# A minibinder against a bacterial sugar epimerase

The starting design is a 69-residue minibinder that lays two helices and their connecting loop against a bacterial protein of the dTDP-4-dehydrorhamnose 3,5-epimerase family. All structures and binding outcomes here are computed, and none has been measured.

Target sequence: MSELKVRPTSIDGLFEVSLVVNRDSRGSFREVYQAEKFAALGLPDLGPVQWNVAEIEDRGTLRGFHAEPWDKFVHMIAGEAFCAIVDLRPESSTFKVVESFTMTTENAIFVSRGLGNSYQVTSDGGVYGYLVNQHWSPDAKYTMVSYADPELAVPWPIDPVDSIISEKDQNHPLLSEVFPS

Starting design: GEEMSEEEREKKMKKLKKALRDAINLFNQLINLLRRAKASGGNTEQIIDLIIRTAEKIPRVLEEMKALQ

Computed backbone of the complex, before any changes:
Amino acid sequence: MSELKVRPTSIDGLFEVSLVVNRDSRGSFREVYQAEKFAALGLPDLGPVQWNVAEIEDRGTLRGFHAEPWDKFVHMIAGEAFCAIVDLRPESSTFKVVESFTMTTENAIFVSRGLGNSYQVTSDGGVYGYLVNQHWSPDAKYTMVSYADPELAVPWPIDPVDSIISEKDQNHPLLSEVFPS
Amino acid sequence: GEEMSEEEREKKMKKLKKALRDAINLFNQLINLLRRAKASGGNTEQIIDLIIRTAEKIPRVLEEMKALQ
Repeated sequence: MSELKVRPTSIDGLFEVSLVVNRDSRGSFREVYQAEKFAALGLPDLGPVQWNVAEIEDRGTLRGFHAEPWDKFVHMIAGEAFCAIVDLRPESSTFKVVESFTMTTENAIFVSRGLGNSYQVTSDGGVYGYLVNQHWSPDAKYTMVSYADPELAVPWPIDPVDSIISEKDQNHPLLSEVFPS
Repeated sequence: GEEMSEEEREKKMKKLKKALRDAINLFNQLINLLRRAKASGGNTEQIIDLIIRTAEKIPRVLEEMKALQ
């Protein structure tokens, strides 16, 4: 039987949640987000106001890095993905550190504002979900960084040559462009 | 080997043409990324490695297209 766990990572404000999945002959059930139980285990209170869902058709679809001025709770509704999170907060002791996760329907991650978020779908399609605690706004300050930034050296499980990457995501700046010395 | 229907051949050719366009587009974007890395004094090694692998994919796709004709 799976056990509900909240694991802090090396990056402050980044947590992995191991979900309880109950299975029987009818299928499965899980509480993807349950504020009281997660808070009791040390997860920051998200206070979600919006749930976004992306349906991805193709293995190797890669998006990121996107850092927003709100917190996110990221989960797979279906399928599997590799998620890389980078600390893009210049005053942080872990600035530019990357943590990675194998995401399935059995875990989730809490991603604090200012952390760069990315994923690559490793199953044959998938459904990627995330809760946020602030609505999207054109006036918000967003930070984007290239998936191919050599300083981050993300170990994408599927070679970017064989990945599906939007033109927008291919044009994100390098770390040296966002944070010039 | 086994005979392929005209419909199967056309479907596979359409996929190969898309793969070729995607590889060429990625190659061009990686060249742009390399230019920006050089301009900002960044590390270029991994970007060059990606460019090489993308460039190597293009002839392989072209050979598959030739074999299908």

The site is mostly loop and lies near the target's C-terminus, so residues numbered above 140 are always the target's, and lower numbers are the binder's.

Along the binder's first helix, L26 rests against the target's V161, Q29 against Q170 and L33 against L174. R36 forms a salt bridge with E177 and hydrogen bonds to the H172 backbone, while S40 hydrogen bonds to S176. N43 in the loop, with Q46 and I47 on the second helix, gathers around the target's P150. Further along, L50 meets P160, R53 pairs with D159, and K57 both pairs with D162 and engages the side chain and backbone of V161.

Each step mutates the running best, initially this design, and is compared with it.

## 1. D22T

After D22T, the predicted affinity for the target is lower. D22, on the first helix, has no steady contact with the target, and the variant cannot be placed with confidence, so the contacts do not explain the loss. The mutation is dropped.

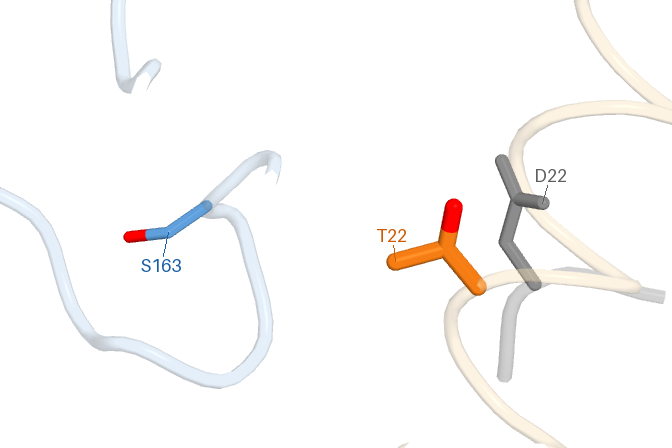
D22T near the target's S163, with the old side chain in gray, the new one in orange and target residues in blue. These views use one predicted model apiece and draw its polar contacts as dashes; the text follows the consensus of the predictions, so the two can differ.

## 2. L33I

With L33I introduced, the computed affinity falls. L33 lies against the target's L174, and with isoleucine there the binder has no reliable placement. The two side chains are equally large and similarly hydrophobic, but isoleucine branches next to the backbone, so I suspect shape matters here. Leucine stays.

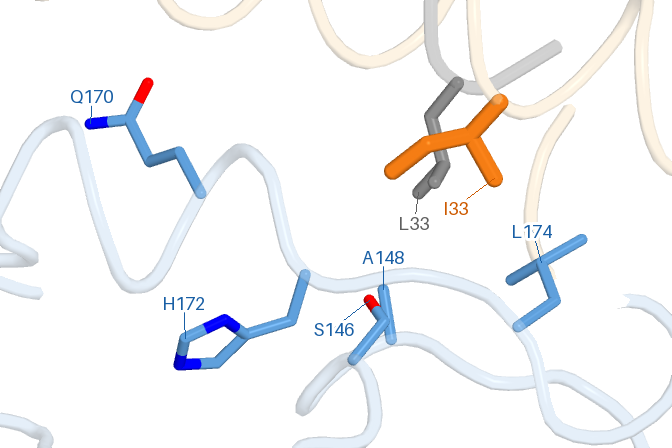
L33I among the target's S146, A148, Q170, H172 and L174.

## 3. L33I+N43A

Following L33I+N43A, the binder is predicted to bind much more weakly. The mutations alter the contact with L174 and trim the loop residue that touches P150, and the resulting complex is uncertain. Since L33I alone costs less, N43A probably adds a penalty, though it is not tested by itself. Neither is kept.

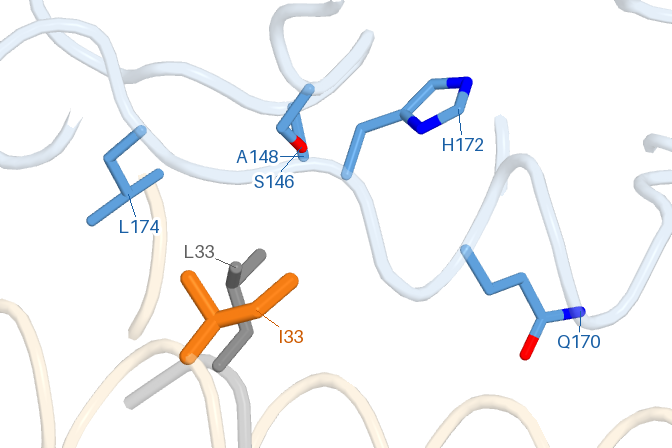
L33I, one of the paired mutations, with the target's S146, A148, Q170, H172 and L174.

## 4. N43Y

The binder with N43Y is expected to bind far less avidly than the running best. A compact amide beside the target's P150 becomes a large aromatic ring, and no convincing binding arrangement emerges. Tyrosine often stacks well on proline, but this loop position may lack the room or the geometry for it. Asparagine remains.

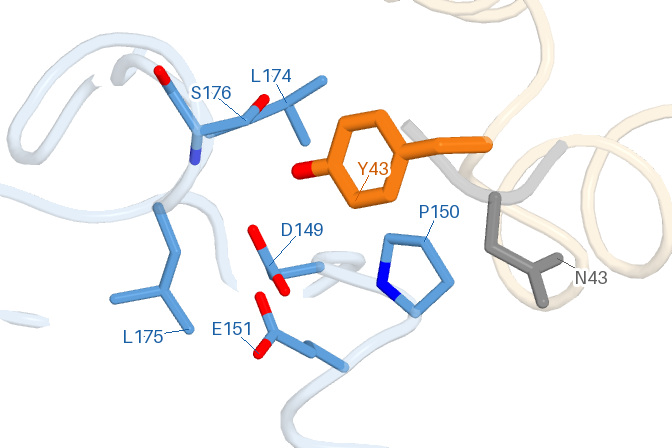
N43Y laid onto the earlier design's pose, near the target's D149, P150, E151, L174, L175 and S176.

## 5. L30I

The L30I change hurts predicted binding badly. L30 only grazes the target's Y147, and the variant's position on the target is unresolved. So light a contact hardly accounts for the loss. As at position 33, branching near the backbone may disturb how the first helix fits, and the leucine is retained.

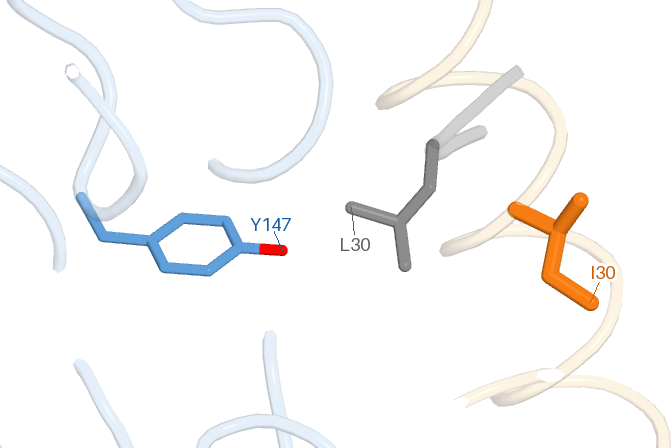
L30I beside the target's Y147.

## 6. R53S

After R53S, the modelled affinity is much lower. R53 reaches from the second helix to form a salt bridge with the target's D159, and the serine variant has no dependable fit. Serine has neither the length nor the charge for that pairing, which is the likely cause. The mutation is discarded.

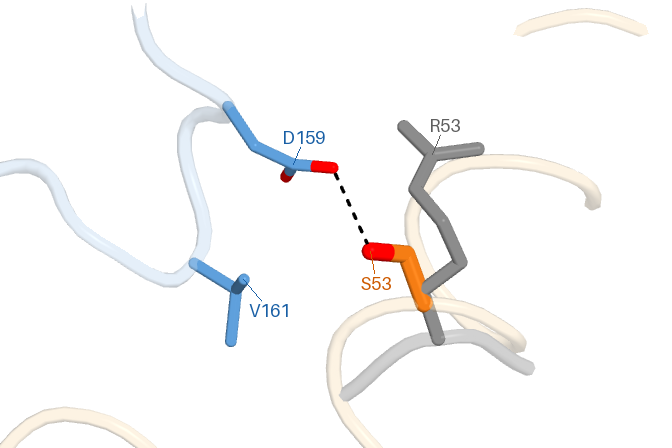
R53S with the target's D159 and V161.

## 7. R36L+K57I

With R36L+K57I introduced, the predicted affinity drops sharply. R36 pairs with E177 and K57 with D162, and each also hydrogen bonds to target backbone. Leucine and isoleucine side chains can do neither job, and the binder no longer docks convincingly. Losing polar anchors at both ends of the site is a plausible reason, but their shares cannot be separated. Both basic residues stay.

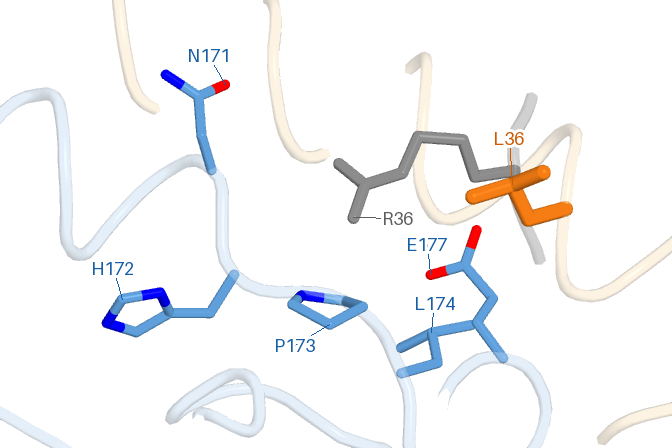
R36L, one of the paired mutations, near the target's N171, H172, P173, L174 and E177.

## 8. R53K

Following R53K, binding is predicted to be weaker. The positive charge that pairs with the target's D159 is preserved, yet the variant's placement is unreliable. The loss is smaller than with serine, which suggests that charge helps but that arginine's longer reach and broad guanidinium group also count. Arginine is kept.

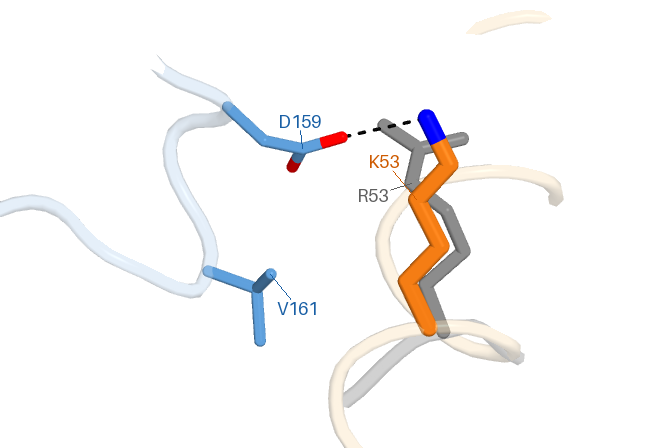
R53K with the target's D159 and V161.

## 9. N43K

The binder with N43K is expected to bind much less avidly than the running best. Lysine puts a long, charged chain where asparagine touches P150, and the complex is again poorly defined. Taken with the tyrosine and alanine variants, this hints that the loop needs asparagine's particular size or backbone preferences. The starting design remains the running best.

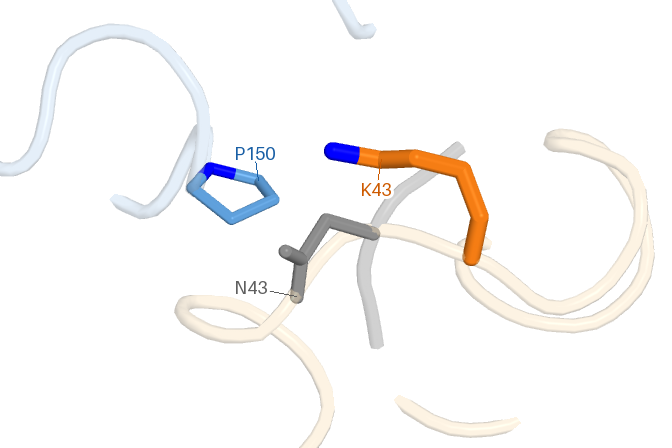
N43K laid onto the earlier design's pose, beside the target's P150.

## 10. L33Q+Q46S

The L33Q+Q46S change is very damaging to predicted binding. Glutamine brings a polar group to the hydrophobic contact with L174, while serine shortens a side chain that lies against P150. Either could be responsible, and with no trustworthy model of the bound variant I cannot tell them apart. Both are dropped.

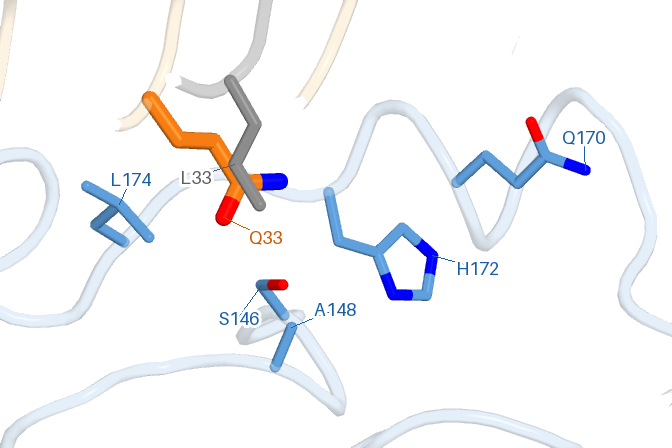
L33Q, one of the paired mutations, among the target's S146, A148, Q170, H172 and L174.

## 11. L26Q+T54V

After L26Q+T54V, the predicted affinity is higher. Where L26 leans on the target's V161, Q26 hydrogen bonds to Y147 and the P160 backbone and touches Q170. On the second helix, T54 only brushes V161, whereas V54, with a methyl in place of the hydroxyl, sits firmly against it. The binder's L50 also gains contact with A148, and R53 with V161.

The mutations look complementary, with valine taking over the cover of V161 while glutamine satisfies nearby polar groups. Neither is tested alone, so the credit belongs to the pair, and this becomes the running best.

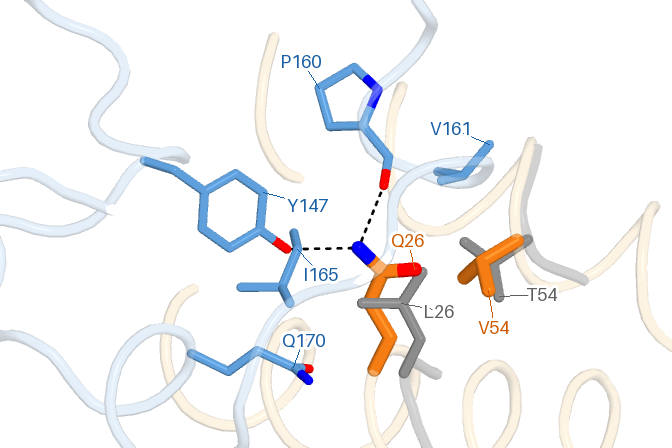
L26Q+T54V with the target's Y147, P160, V161, I165 and Q170.

## 12. K57H

With K57H introduced, the computed affinity falls. Histidine rests against the target's V161 but gives up lysine's hydrogen bond to that residue's backbone and its salt bridge with D162. The L50 contact with A148 and the R53 contact with V161 also go, and a new hydrogen bond from Q29 to N171 does not appear to compensate. Histidine is probably too short and too weakly charged for this spot, so lysine stays.

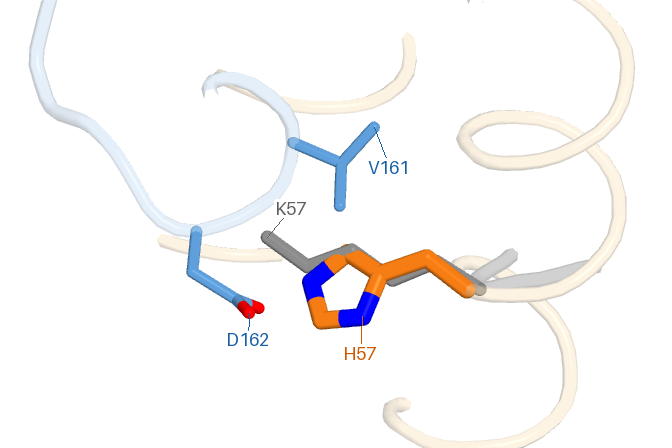
K57H beside the target's V161 and D162.

## 13. Q29N

Following Q29N, the binder is predicted to bind more strongly. Q29 simply lies against the target's Q170. Asparagine, one methylene shorter, keeps that contact and hydrogen bonds to both Q170 and E167, and the binder's N25, a helical turn away, gains a hydrogen bond to E167 too. The shorter amide seems better matched to the distance from this polar target helix. Q29N joins the running best.

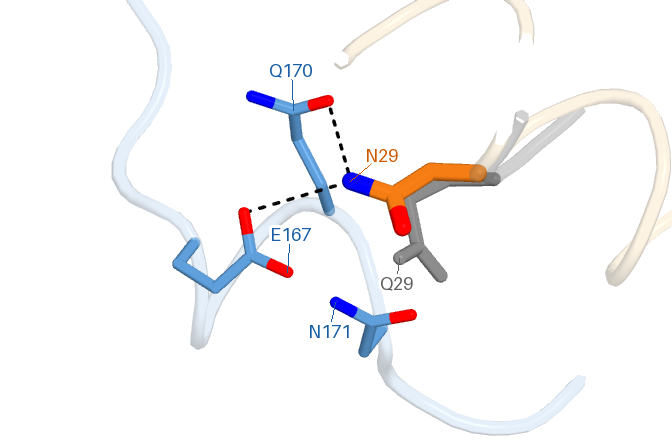
Q29N facing the target's E167, Q170 and N171.

## 14. L50S

The binder with L50S is expected to bind far less avidly than the running best. L50 fits against the target's A148 and P160, while serine reaches neither and only skims V161. On the first helix, Q26 loses its contact with Q170, and L33 loses one with S146. The likeliest cause is a gap left over a hydrophobic patch that a small hydroxyl cannot fill. Leucine is retained.

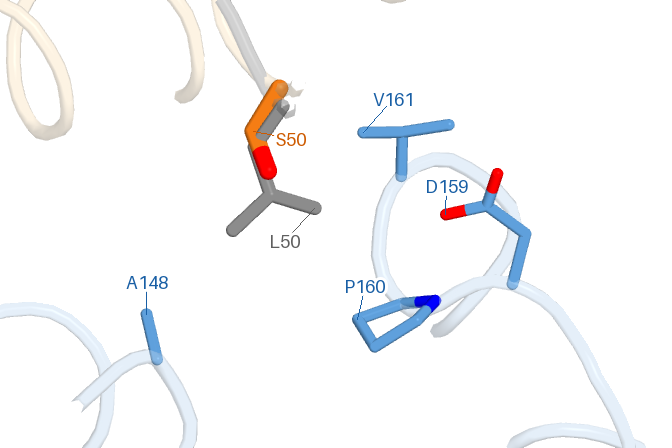
L50S near the target's A148, D159, P160 and V161.

## 15. G42A

The G42A change helps predicted binding. G42, in the binder's loop, has no steady target contact, and the added methyl lightly touches P150, L174 and S176. It may fill a small space or stiffen the loop, though such faint contacts are only a partial explanation.

The Q26 contact with Q170 and the L33 contact with S146 disappear here as well, so their loss alone is unlikely to explain the previous step. G42A is carried forward.

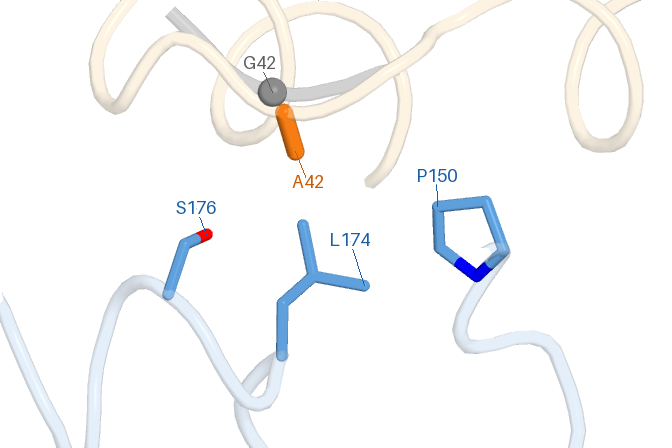
G42A with the target's P150, L174 and S176.

## 16. I47R

After I47R, the modelled affinity is much lower. In the running best, I47 makes only light contact with the target's A148, P150 and L174, and the arginine variant cannot be positioned reliably. All of those neighbours are nonpolar, so a long, charged side chain probably finds too little room and no suitable partner among them. Isoleucine stays.

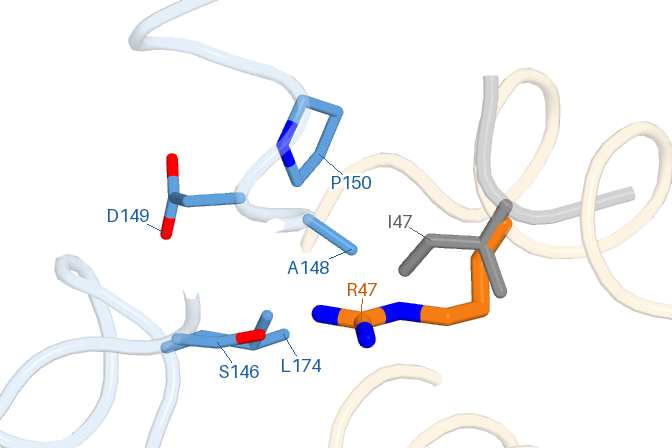
I47R among the target's S146, A148, D149, P150 and L174.

## 17. V54I

With V54I introduced, the predicted affinity holds about steady. Isoleucine sits against the target's V161 as valine does, and Q26 regains its contact with Q170. The position seems to tolerate an extra carbon without profiting from it, so the running best keeps valine.

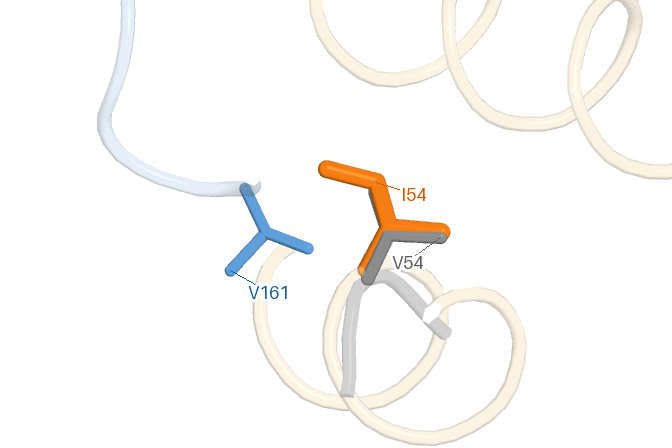
V54I against the target's V161.

## 18. N25S+K57H

Following N25S+K57H, binding is predicted to be weaker. Serine preserves the hydrogen bond that N25 makes to the target's E167. H57 again trades the D162 salt bridge and the V161 backbone hydrogen bond for simple contact with V161, and R53 loses its own contact there. The resemblance to step 12 points toward K57H, although the effect of N25S alone is unknown. Neither is kept.

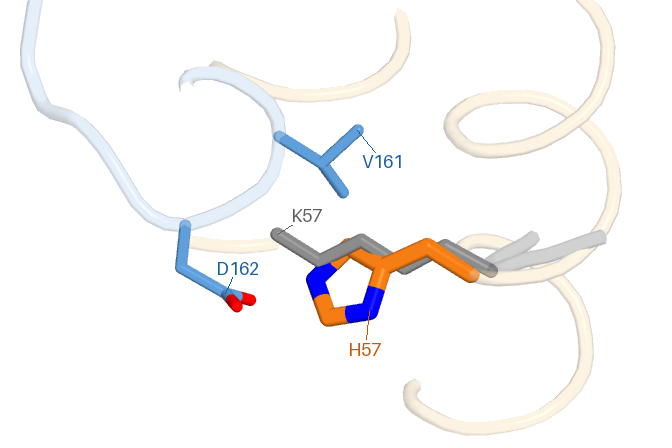
K57H, one of the paired mutations, beside the target's V161 and D162.

## The final design

The best design overall is the one from step 15, carrying L26Q+Q29N+G42A+T54V. It is predicted to bind far better than the start, and its interface is modelled with confidence.

Final sequence: GEEMSEEEREKKMKKLKKALRDAINQFNNLINLLRRAKASGANTEQIIDLIIRVAEKIPRVLEEMKALQ

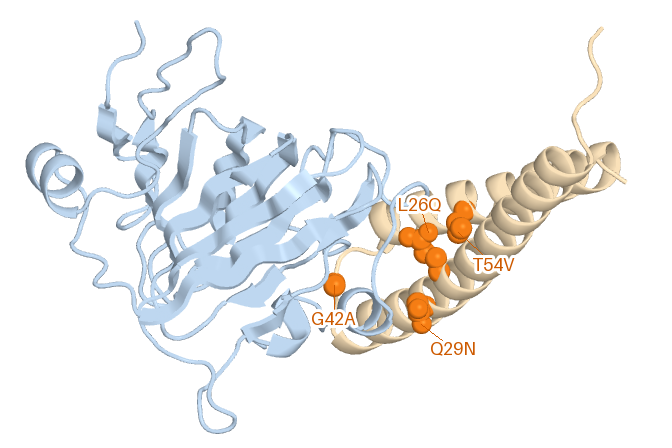
The whole final complex, with the target in pale blue, the binder in pale orange and the side chains that differ from the start as orange spheres.

## What this target wants

The predictions favor nonpolar side chains over the target's hydrophobic patches: leucine at binder position 33 against L174, leucine at 50 against P160, and valine or isoleucine at 54 against V161. They also favor keeping L30 and I47, light as their contacts are.

Beside these, the preference is for polar groups of the right length. Q26, introduced together with V54, bonds to the target's Y147 and P160 backbone, N29 to Q170, N25 to E167 and S40 to S176. Long basic side chains meet the target's acids, with R36 at E177, R53 at D159 and K57 at D162. Around the target's P150, the favored arrangement is a small alanine at 42, asparagine at 43 and glutamine at 46, which in the final model also bonds to the proline's backbone.

The predictions argue against removing the salt bridges, shrinking L50, putting arginine at 47, or replacing N43 or D22 with the residues tried. Even conservative swaps deserve care, since isoleucine at 30 or 33 and lysine at 53 each lower the computed affinity.